# Nanobody mutants against molybdenum cofactor biosynthesis protein B

Target, molybdenum cofactor biosynthesis protein B from Corallococcus: MGHDGHDHDHDHGHGHGHHHHGHSHDHGHGHSHDHGHDHHHSHDHGHSHEGSPVAAEHKSRAPVHVSAYVVTCSDSRDEAHDGSGKDLREGLAAAGHTVAGHTVVKDDPEAIRGALAQAQAAGARAVLFTGGTGIGRRDCTVETLRALFEKELPGFGELFRMLSFQRIGSPAMMSRATAGTYQGMILFALPGSPQAVKLALDALILPELGHAVRELTR

Starting nanobody, numbered sequentially along the chain: QWQLVESGGGLVQAGGSLRLSCTASGFTVSLYLMGWYRQTAGNEREWVALITRNGRTFYADSVKGRFTISRDNAKNTVYLQMNSLKPEDTAVYYCTAILLRYFVNISRYWGQGTPVTVSS

Folding the sequences together gives this model.
């Protein structure tokens, strides 16, 4: 399993093409178009080989700062008691991003959609929702956002659950953290606990956010 | 060529210590989520420790307090310091590098492994 390196779950497991020769039907599913910049001259180079770590190096050489908005979803919290929302805003700002605004809303789909409209009007390119991701009757953040997603971004939730499993074991399977695109923005649904917020922000969002937002516009 | 090469394994008595190293070539360890997993015969690989790009560390409960993961960017190397070793720590230890690409998918790379045997 680990030896195979990326079975059918990952890039490699697939490649099978086998083939040999000649065949231009090698699907090129290592998409060379991921190189992160659109200058024509480089698109035809068998240049940065797909599947190589070159893409990671490219991302590190082109820092991008974005405008982000934070929404706390909680029936019980208000702005004076929003530790997780504050942690998100402080972490985003410390990483050089702009915090375009924040709000605290009830666990209610219309309130969540209203907060999203406020974030869009404020010019945010990323919106981080914390809270409302459990399985209780009032938890509706995930369902509300997933109904809006134009494209789901499943790597976020997959890695979040893997890291959470390493911390709390099988209860991590109950985590419904997710991400997706919507009208030129990336939306994140995060659990409400400070530990979950710090894990998602430090390990997943901050290392990737600028490049991912740049990818939306290309 | 992209490689992760582990070293530092061996035979040690219970209560002893070992320091594993994982040196990368072809990429920069500080740009990845780096970690250690281990595998005993007949079982799946089990997570041991992780270190994030910004240096935050996470440990399995079975090793917390005894093992420490660290990173030396100048040597492009990640370490696992294993103290107070127990016979149940006997396994092949694998280094891994994980990349999350634009939140879409995960790419993962593994080393070849270094065996550790802890005798009573």
């Amino acid at each position: 399993m680990g030896h195979d390196g990326h079975d059918h779950d990952h890039d490699h497991g697939h490649g099978h093409g086998h083939h040999h020769h000649g065949h231009s039907h090698d699907h090129g599913h290592g998409h060379s178009h991921d190189h992160g910049h659109d200058h024509h001259h480089s698109h035809d180079h068998g240049h940065s080989h797909e599947g190589s770590p070159v893409a990671a190096e490219h991302k590190s050489r082109a820092p991008v700062h974005v405008s982000a908005y934070v929404v706390t979803c909680s029936d019980s919290r208000d702005e004076a008691h929003d530790g997780s929302g504050k942690d998100l805003r402080e972490g985003l700002a410390a990483a050089g991003h702009t915090v375009a605004g924040h709000t605290v809303v009830k666990d209610d789909p219309e309130a969540i959609r209203g907060a999203l409209a406020q974030a869009q009007a404020a010019g945010a390119r990323a919106v981080l929702f914390t809270g409302g991701t459990g399985i209780g009757r009032r938890d509706c953040t995930v369902e509300t956002l997933r109904a809006l997603f134009e494209k789901e971004l499943p790597g976020f939730g997959e890695l979040f659950r893997m890291l959470s499993f390493q911390r709390i074991g099988s209860p991590a399977m109950m985590s419904r953290a997710t991400a997706g695109t919507y009208q030129g923005m990336i939306l994140f649904a995060l659990p409400g606990s400070p530990q979950a917020v710090k894990l998602a922000l430090d390990a997943l969002i901050l290392p990737e956010l600028g490049h991912a937002v740049r990818e939306l516009t290309r | 060529q992209w490689q992760l090469v582990e070293s530092g394994g061996g035979l040690v008595q219970a209560g002893g210590s070992l320091r594993l190293s994982c040196t990368a070539s072809g990429f920069t360890v500080s740009l990845y989520l780096m970690g250690w997993y281990r595998q005993t015969a007949g079982n799946e690989r089990e997570w041991v420790a992780l270190i994030t790009r910004n240096g935050r560390t996470f440990y399995a409960d079975s090793v917390k307090g005894r093992f420490t993961i660290s990173r030396d960017n100048a040597k492009n190397t990640v370490y696992l310091q294993m103290n107070s070793l127990k016979p149940e720590d006997t396994a092949v230890y694998y280094c891994t590098a994980i990349l999350l690409r634009y939140f879409v998918n995960i790419s993962r790379y593994w080393g070849q492994g270094t065996p550790v045997t802890v005798s009573s």

Every structure and binding outcome described here is computed rather than measured.

## 1. L31D and R108Q

Q: The binder's L31, in CDR1, rests against target E57 and S60, while its R108, in CDR3, grazes target M162. What happens with L31D and R108Q together?

A: The mutant is predicted to bind far worse and has no reliable placement on the target. Either change could be responsible. The start remains the parent sequence, on which new mutants are built.

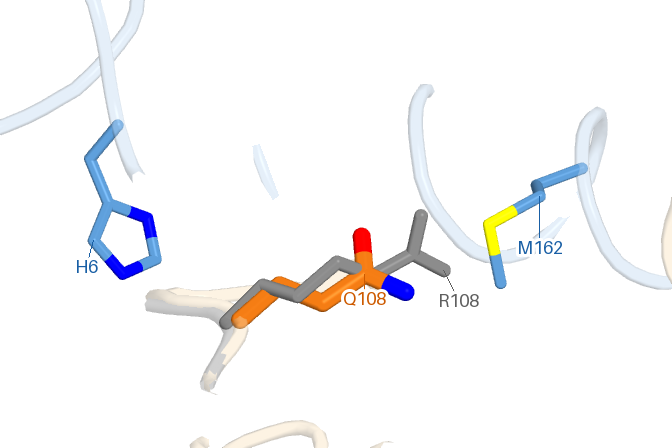
R108Q overlaid on the parent pose near target H6 and M162, with the old side chain gray, the new one orange and target residues blue. Only one of the repeated predictions is pictured each time, with dashes for its possible hydrogen bonds; the text follows the consensus of the predictions, so the two can differ.

## 2. F58I

Q: In CDR2, F58 lies against L199 on a target helix. Can another hydrophobic residue stand in, as in F58I?

A: Predicted affinity decreases sharply, and the binding mode becomes uncertain. A branched isoleucine probably cannot cover the helix as the broad, flat ring does.

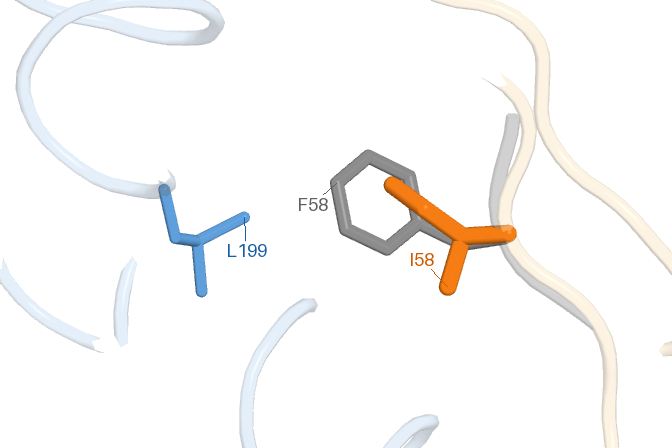
F58I overlaid on the parent pose beside target L199.

## 3. Y59L

Q: The next binder residue, Y59, only brushes target Q166. How does Y59L fare?

A: It ranks worse, with no dependable model of the complex. So faint a contact does not explain the loss, though the tyrosine may support the nanobody's own structure.

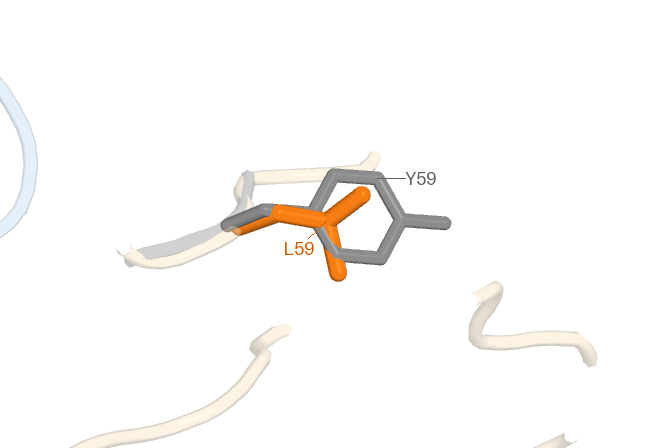
Y59L overlaid on the parent pose, with no target residue close enough to draw.

## 4. N54Y

Q: N54 in CDR2 makes marginal contact with target D202. What does the larger side chain of N54Y do?

A: The change is predicted to be severely damaging, and the nanobody finds no clear position. An aromatic ring may be too bulky here, or the loop may rely on a backbone shape that suits asparagine.

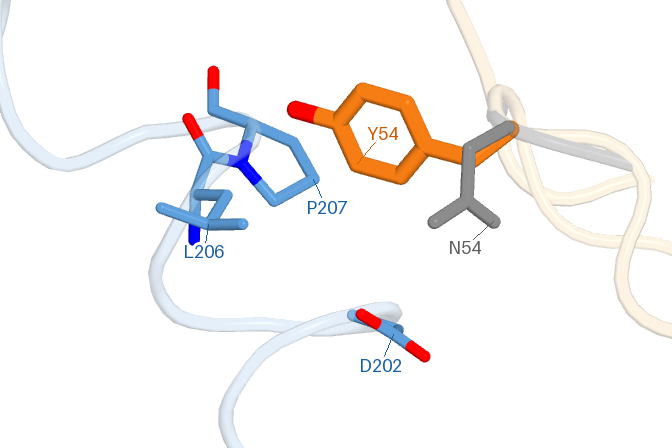
N54Y overlaid on the parent pose near target D202, L206 and P207.

## 5. R101N

Q: R101 in CDR3 just reaches target A55 and E208. What follows when R101N shortens it and removes its charge?

A: The mutant ranks far worse, and its contacts cannot be assigned. Arginine may provide attraction to the acidic E208 even without close packing.

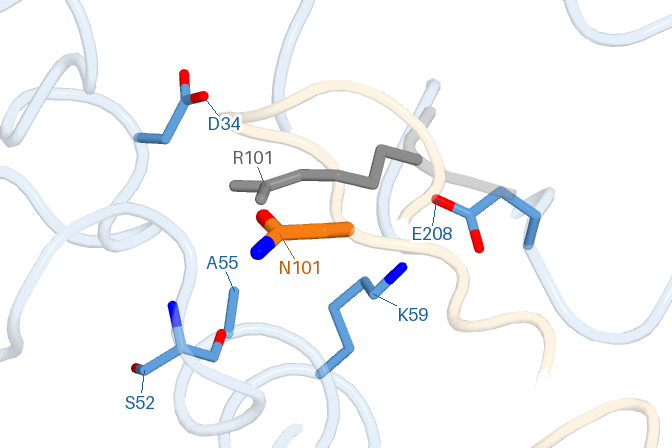
R101N overlaid on the parent pose near target A55, K59 and E208.

## 6. Y109N

Q: Y109 in CDR3 skims target G51, S52 and P53. How does Y109N compare with the parent sequence?

A: It is predicted to bind much worse, and no convincing complex emerges. Those light contacts hardly account for the effect, so the ring may instead help hold CDR3 in shape.

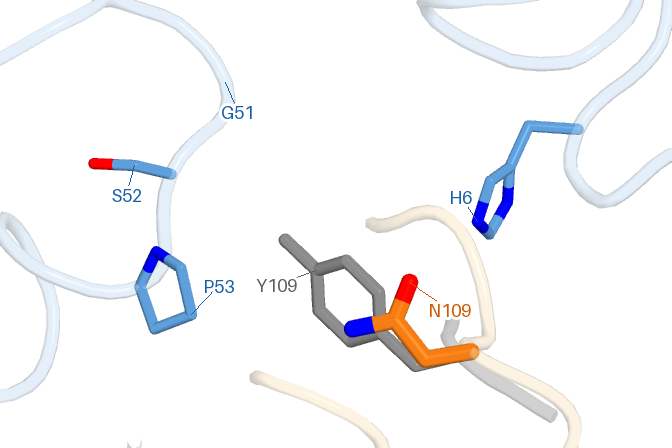
Y109N overlaid on the parent pose near target G51, S52 and P53.

## 7. R108Q

Q: The binder's R108 sits at the edge of contact with target M162. What does R108Q do alone?

A: Predicted affinity decreases steeply, again without a trustworthy placement. This change would be enough to explain the first mutant, leaving the effect of L31D unresolved. Glutamine gives up the charge while remaining polar, perhaps offering M162 little in return.

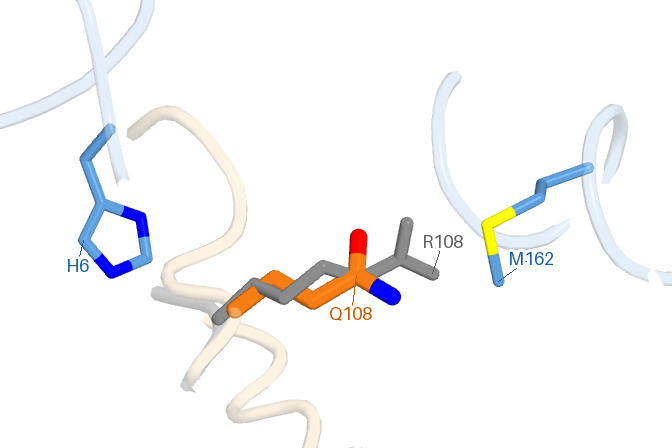
R108Q overlaid on the parent pose near target H6 and M162.

## 8. R108M

Q: What if that same arginine, with its glancing contact to target M162, becomes methionine through R108M?

A: This mutant is predicted to bind better and becomes the parent sequence. The nanobody shifts, and its M108 settles against target M162. Since glutamine also removes the charge, the likely benefit is a flexible, nonpolar side chain meeting another of its kind.

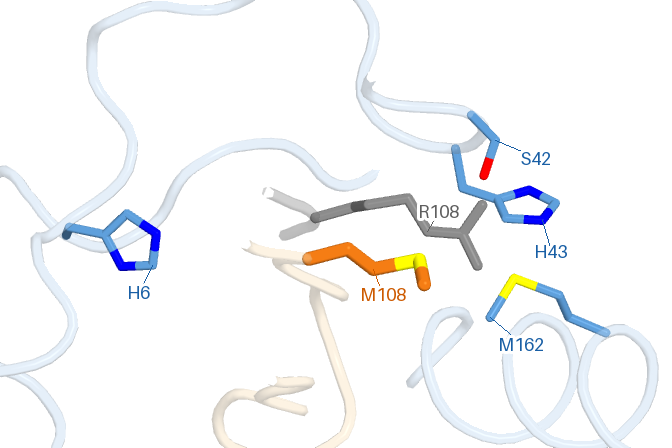
R108M with target H6, S42, H43 and M162.

## 9. L100W

Q: L100 in CDR3 nestles among target G155, L159 and L204. What comes of enlarging it with L100W?

A: The mutant ranks far below the parent sequence, and its arrangement on the target is unclear. Tryptophan is hydrophobic but probably too large for this space between helices.

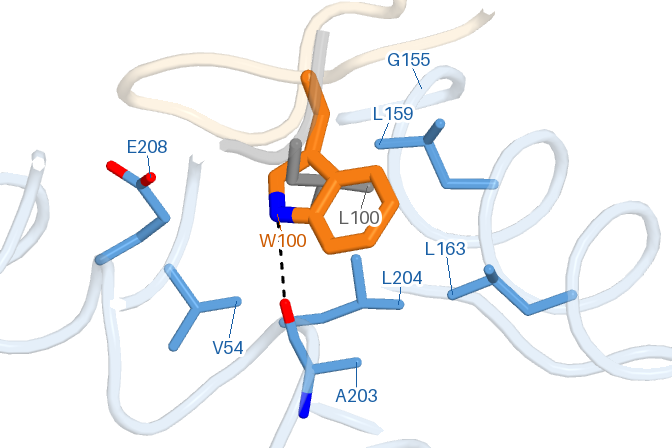
L100W among target G155, L159, L163 and L204.

## 10. T52G and R101N

Q: T52 in CDR2 now contacts target D202 and A203, while R101 in CDR3 grazes target A56 and E208. How do T52G and R101N fare together?

A: The pair is predicted to be highly damaging and yields no well-defined complex. Glycine removes a packing side chain and may loosen CDR2. However, R101N already ranks far worse alone in the starting sequence, so the part played by T52G is unknown.

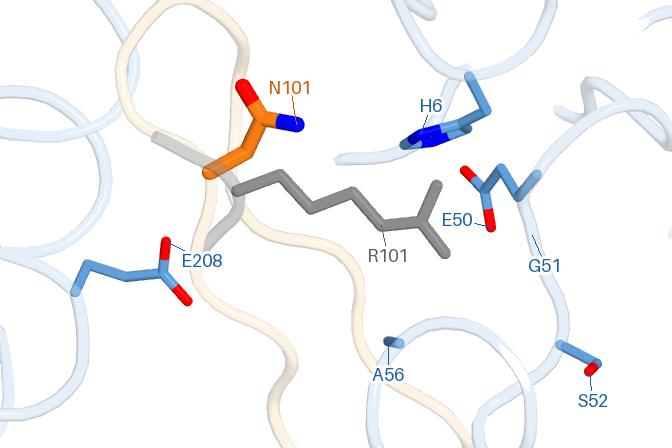
R101N overlaid on the parent pose near target E50, A56 and E208.

## 11. L100H

Q: Return to the binder's L100, against target G155, L159 and L204. What about L100H, with a smaller ring than tryptophan's?

A: Predicted affinity again decreases greatly, with no credible binding mode. Polar histidine probably suits the target's leucines poorly. Together, the two replacements suggest that both shape and hydrophobicity matter here.

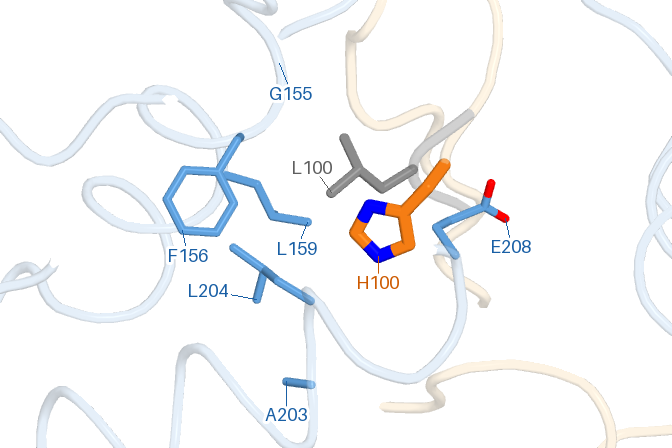
L100H overlaid on the parent pose among target G155, F156, L159 and L204.

## 12. L99D

Q: L99 in CDR3 leans on target A56. What is the effect of introducing an acid with L99D?

A: The mutant is predicted to bind far worse and cannot be placed with confidence. Aspartate likely loses nonpolar packing and may be repelled by nearby target E50 and E208.

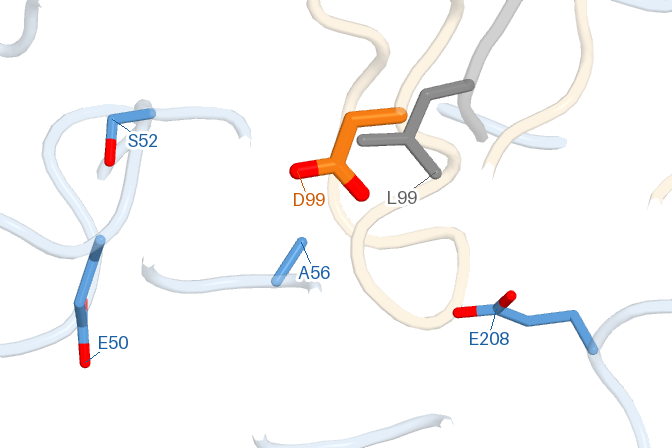
L99D with target E50, S52, A56 and E208.

## 13. Y102L

Q: Y102 in CDR3 lies along target H211, A212 and E215, and its backbone hydrogen-bonds to target E208. Can Y102L fill the same role?

A: It ranks much worse, leaving the interface unresolved. Leucine could offer the same backbone bond, so the loss probably reflects the missing aromatic side chain along the helix.

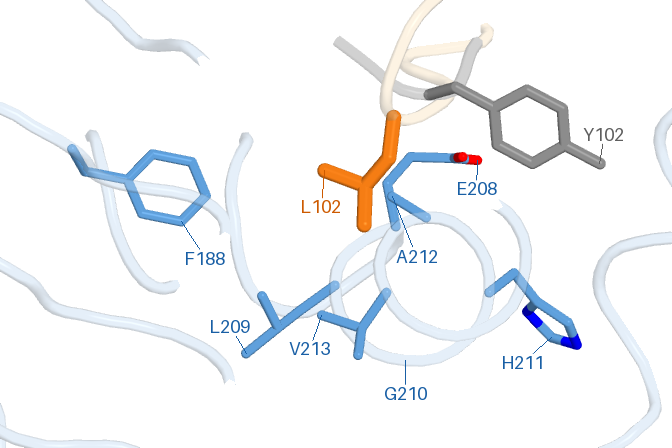
Y102L overlaid on the parent pose near target E208, H211 and A212.

## 14. T28S and R56P

Q: T28 in CDR1 hydrogen-bonds to target E57 through backbone and side chain. R56 in CDR2 contacts target K198 and forms a salt bridge with target D202. What do T28S and R56P do?

A: The pair is predicted to be tolerated, ranking about level with the parent sequence, and is not carried forward. In a shifted pose, S28 meets target H58 and P56 meets target D202. The salt bridge appears dispensable, although the two changes could offset each other.

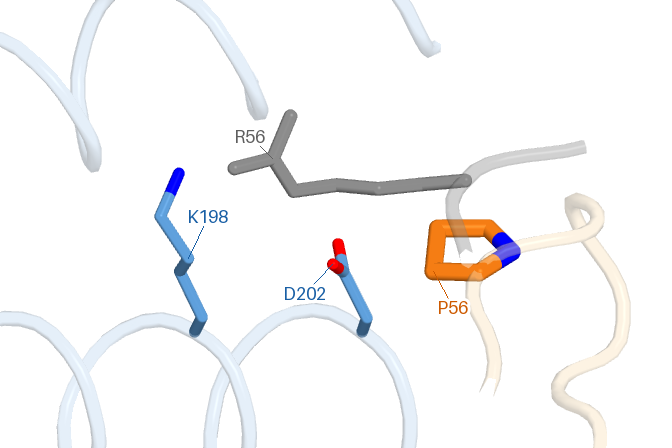
R56P beside target K198 and D202.

## 15. F58R and M108L

Q: The binder's F58 now covers target K198, L199 and D202, and its M108 contacts target M162. Where does a mutant with F58R and M108L rank?

A: It ranks far worse, with no reliable contacts to inspect. Losing the ring is a plausible cause given F58I, but leucine may also lack methionine's reach. Neither change is tested alone.

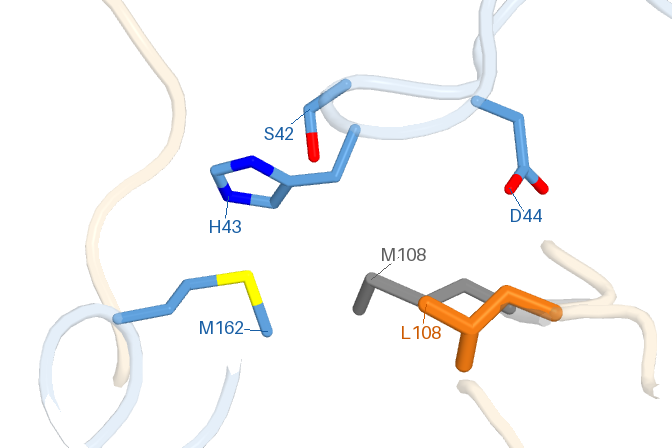
M108L overlaid on the parent pose near target S42, H43, D44 and M162.

## 16. F103I

Q: F103 in CDR3 occupies a pocket of target L153, F156, I186, F188, I205, E208, L209 and A212. Its backbone hydrogen-bonds to that of target G155 and F156. How does the pocket respond to F103I?

A: Predicted affinity decreases markedly, and the nanobody's position becomes uncertain. The shorter, branched isoleucine probably leaves part of this largely hydrophobic pocket empty.

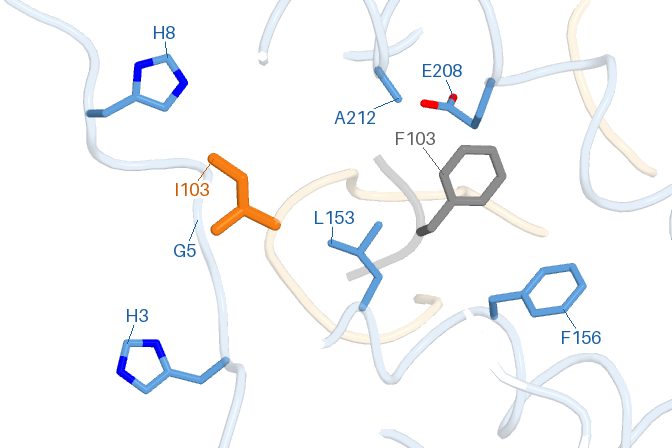
F103I overlaid on the parent pose near target L153, F156, E208 and A212.

## 17. G26L and R56N

Q: G26 in CDR1 brushes target V54, while the binder's R56 still contacts target K198 and pairs with target D202. What results from G26L with R56N?

A: The pair is predicted to be advantageous, and both changes join the parent sequence. The pose adjusts, and N56 rests against target D202 with a hydrogen bond in place of the salt bridge. L26 still only brushes V54. A short, neutral amide may suit D202 while avoiding repulsion from K198, but the gain cannot be assigned to either change.

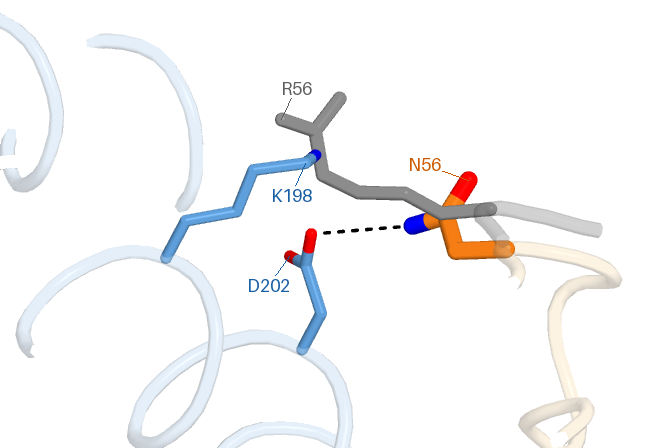
R56N beside target K198 and D202.

## 18. L31D

Q: In this parent sequence, L31 in CDR1 has no consistent contact with the target. What does L31D do here?

A: Predicted affinity increases, and the change is kept. The nanobody repositions, bringing its D31 and L99 against target H58, while its framework residue W47 gains a backbone hydrogen bond to target Q166. Aspartate may suit the polar histidine better than leucine does, though the gain could also come from the contacts made elsewhere.

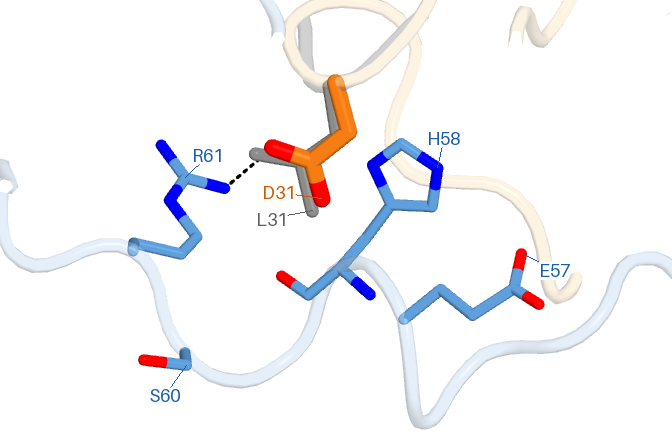
L31D with target E57, H58, S60 and R61.

## What the target asks of a binder

The best design overall carries G26L, L31D, R56N and R108M. It ranks far better than the start, and its interface is predicted with moderate confidence.

Final sequence: QWQLVESGGGLVQAGGSLRLSCTASLFTVSDYLMGWYRQTAGNEREWVALITRNGNTFYADSVKGRFTISRDNAKNTVYLQMNSLKPEDTAVYYCTAILLRYFVNISMYWGQGTPVTVSS

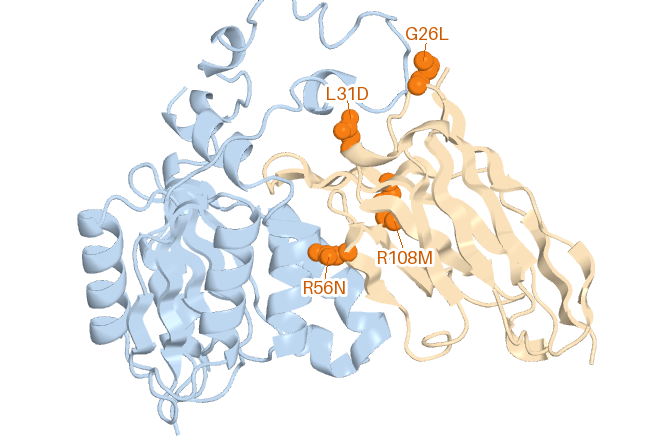
The whole final complex, with the target pale blue, the binder pale orange and side chains that differ from the start as orange spheres.

The predictions favor a largely hydrophobic CDR3 at the heart of the interface. They call for phenylalanine at binder position 103 to fill the pocket, tyrosine at 102 along the helix bearing target H211, and leucine at 100 between target L159 and L204. The backbones of binder F103 and V104 hydrogen-bond to target G155, and methionine at binder position 108 suits target M162.

Around this core, the predictions favor the binder's aromatic F58 over target L199. Small polar side chains fit at the edges: binder D31 by target H58, at least in the final background, and binder N56 by target D202, tested only alongside G26L.

The changes to avoid, by these predictions, are aliphatic replacements for the rings at binder positions 58, 102 and 103, a bulky or polar ring at 100, an acid at 99 and glutamine at 108. They also favor keeping the binder's N54, Y59, Y109 and R101, the last of which ends up in a salt bridge with target E57. A residue that scarcely meets the target in one model is not necessarily free to change.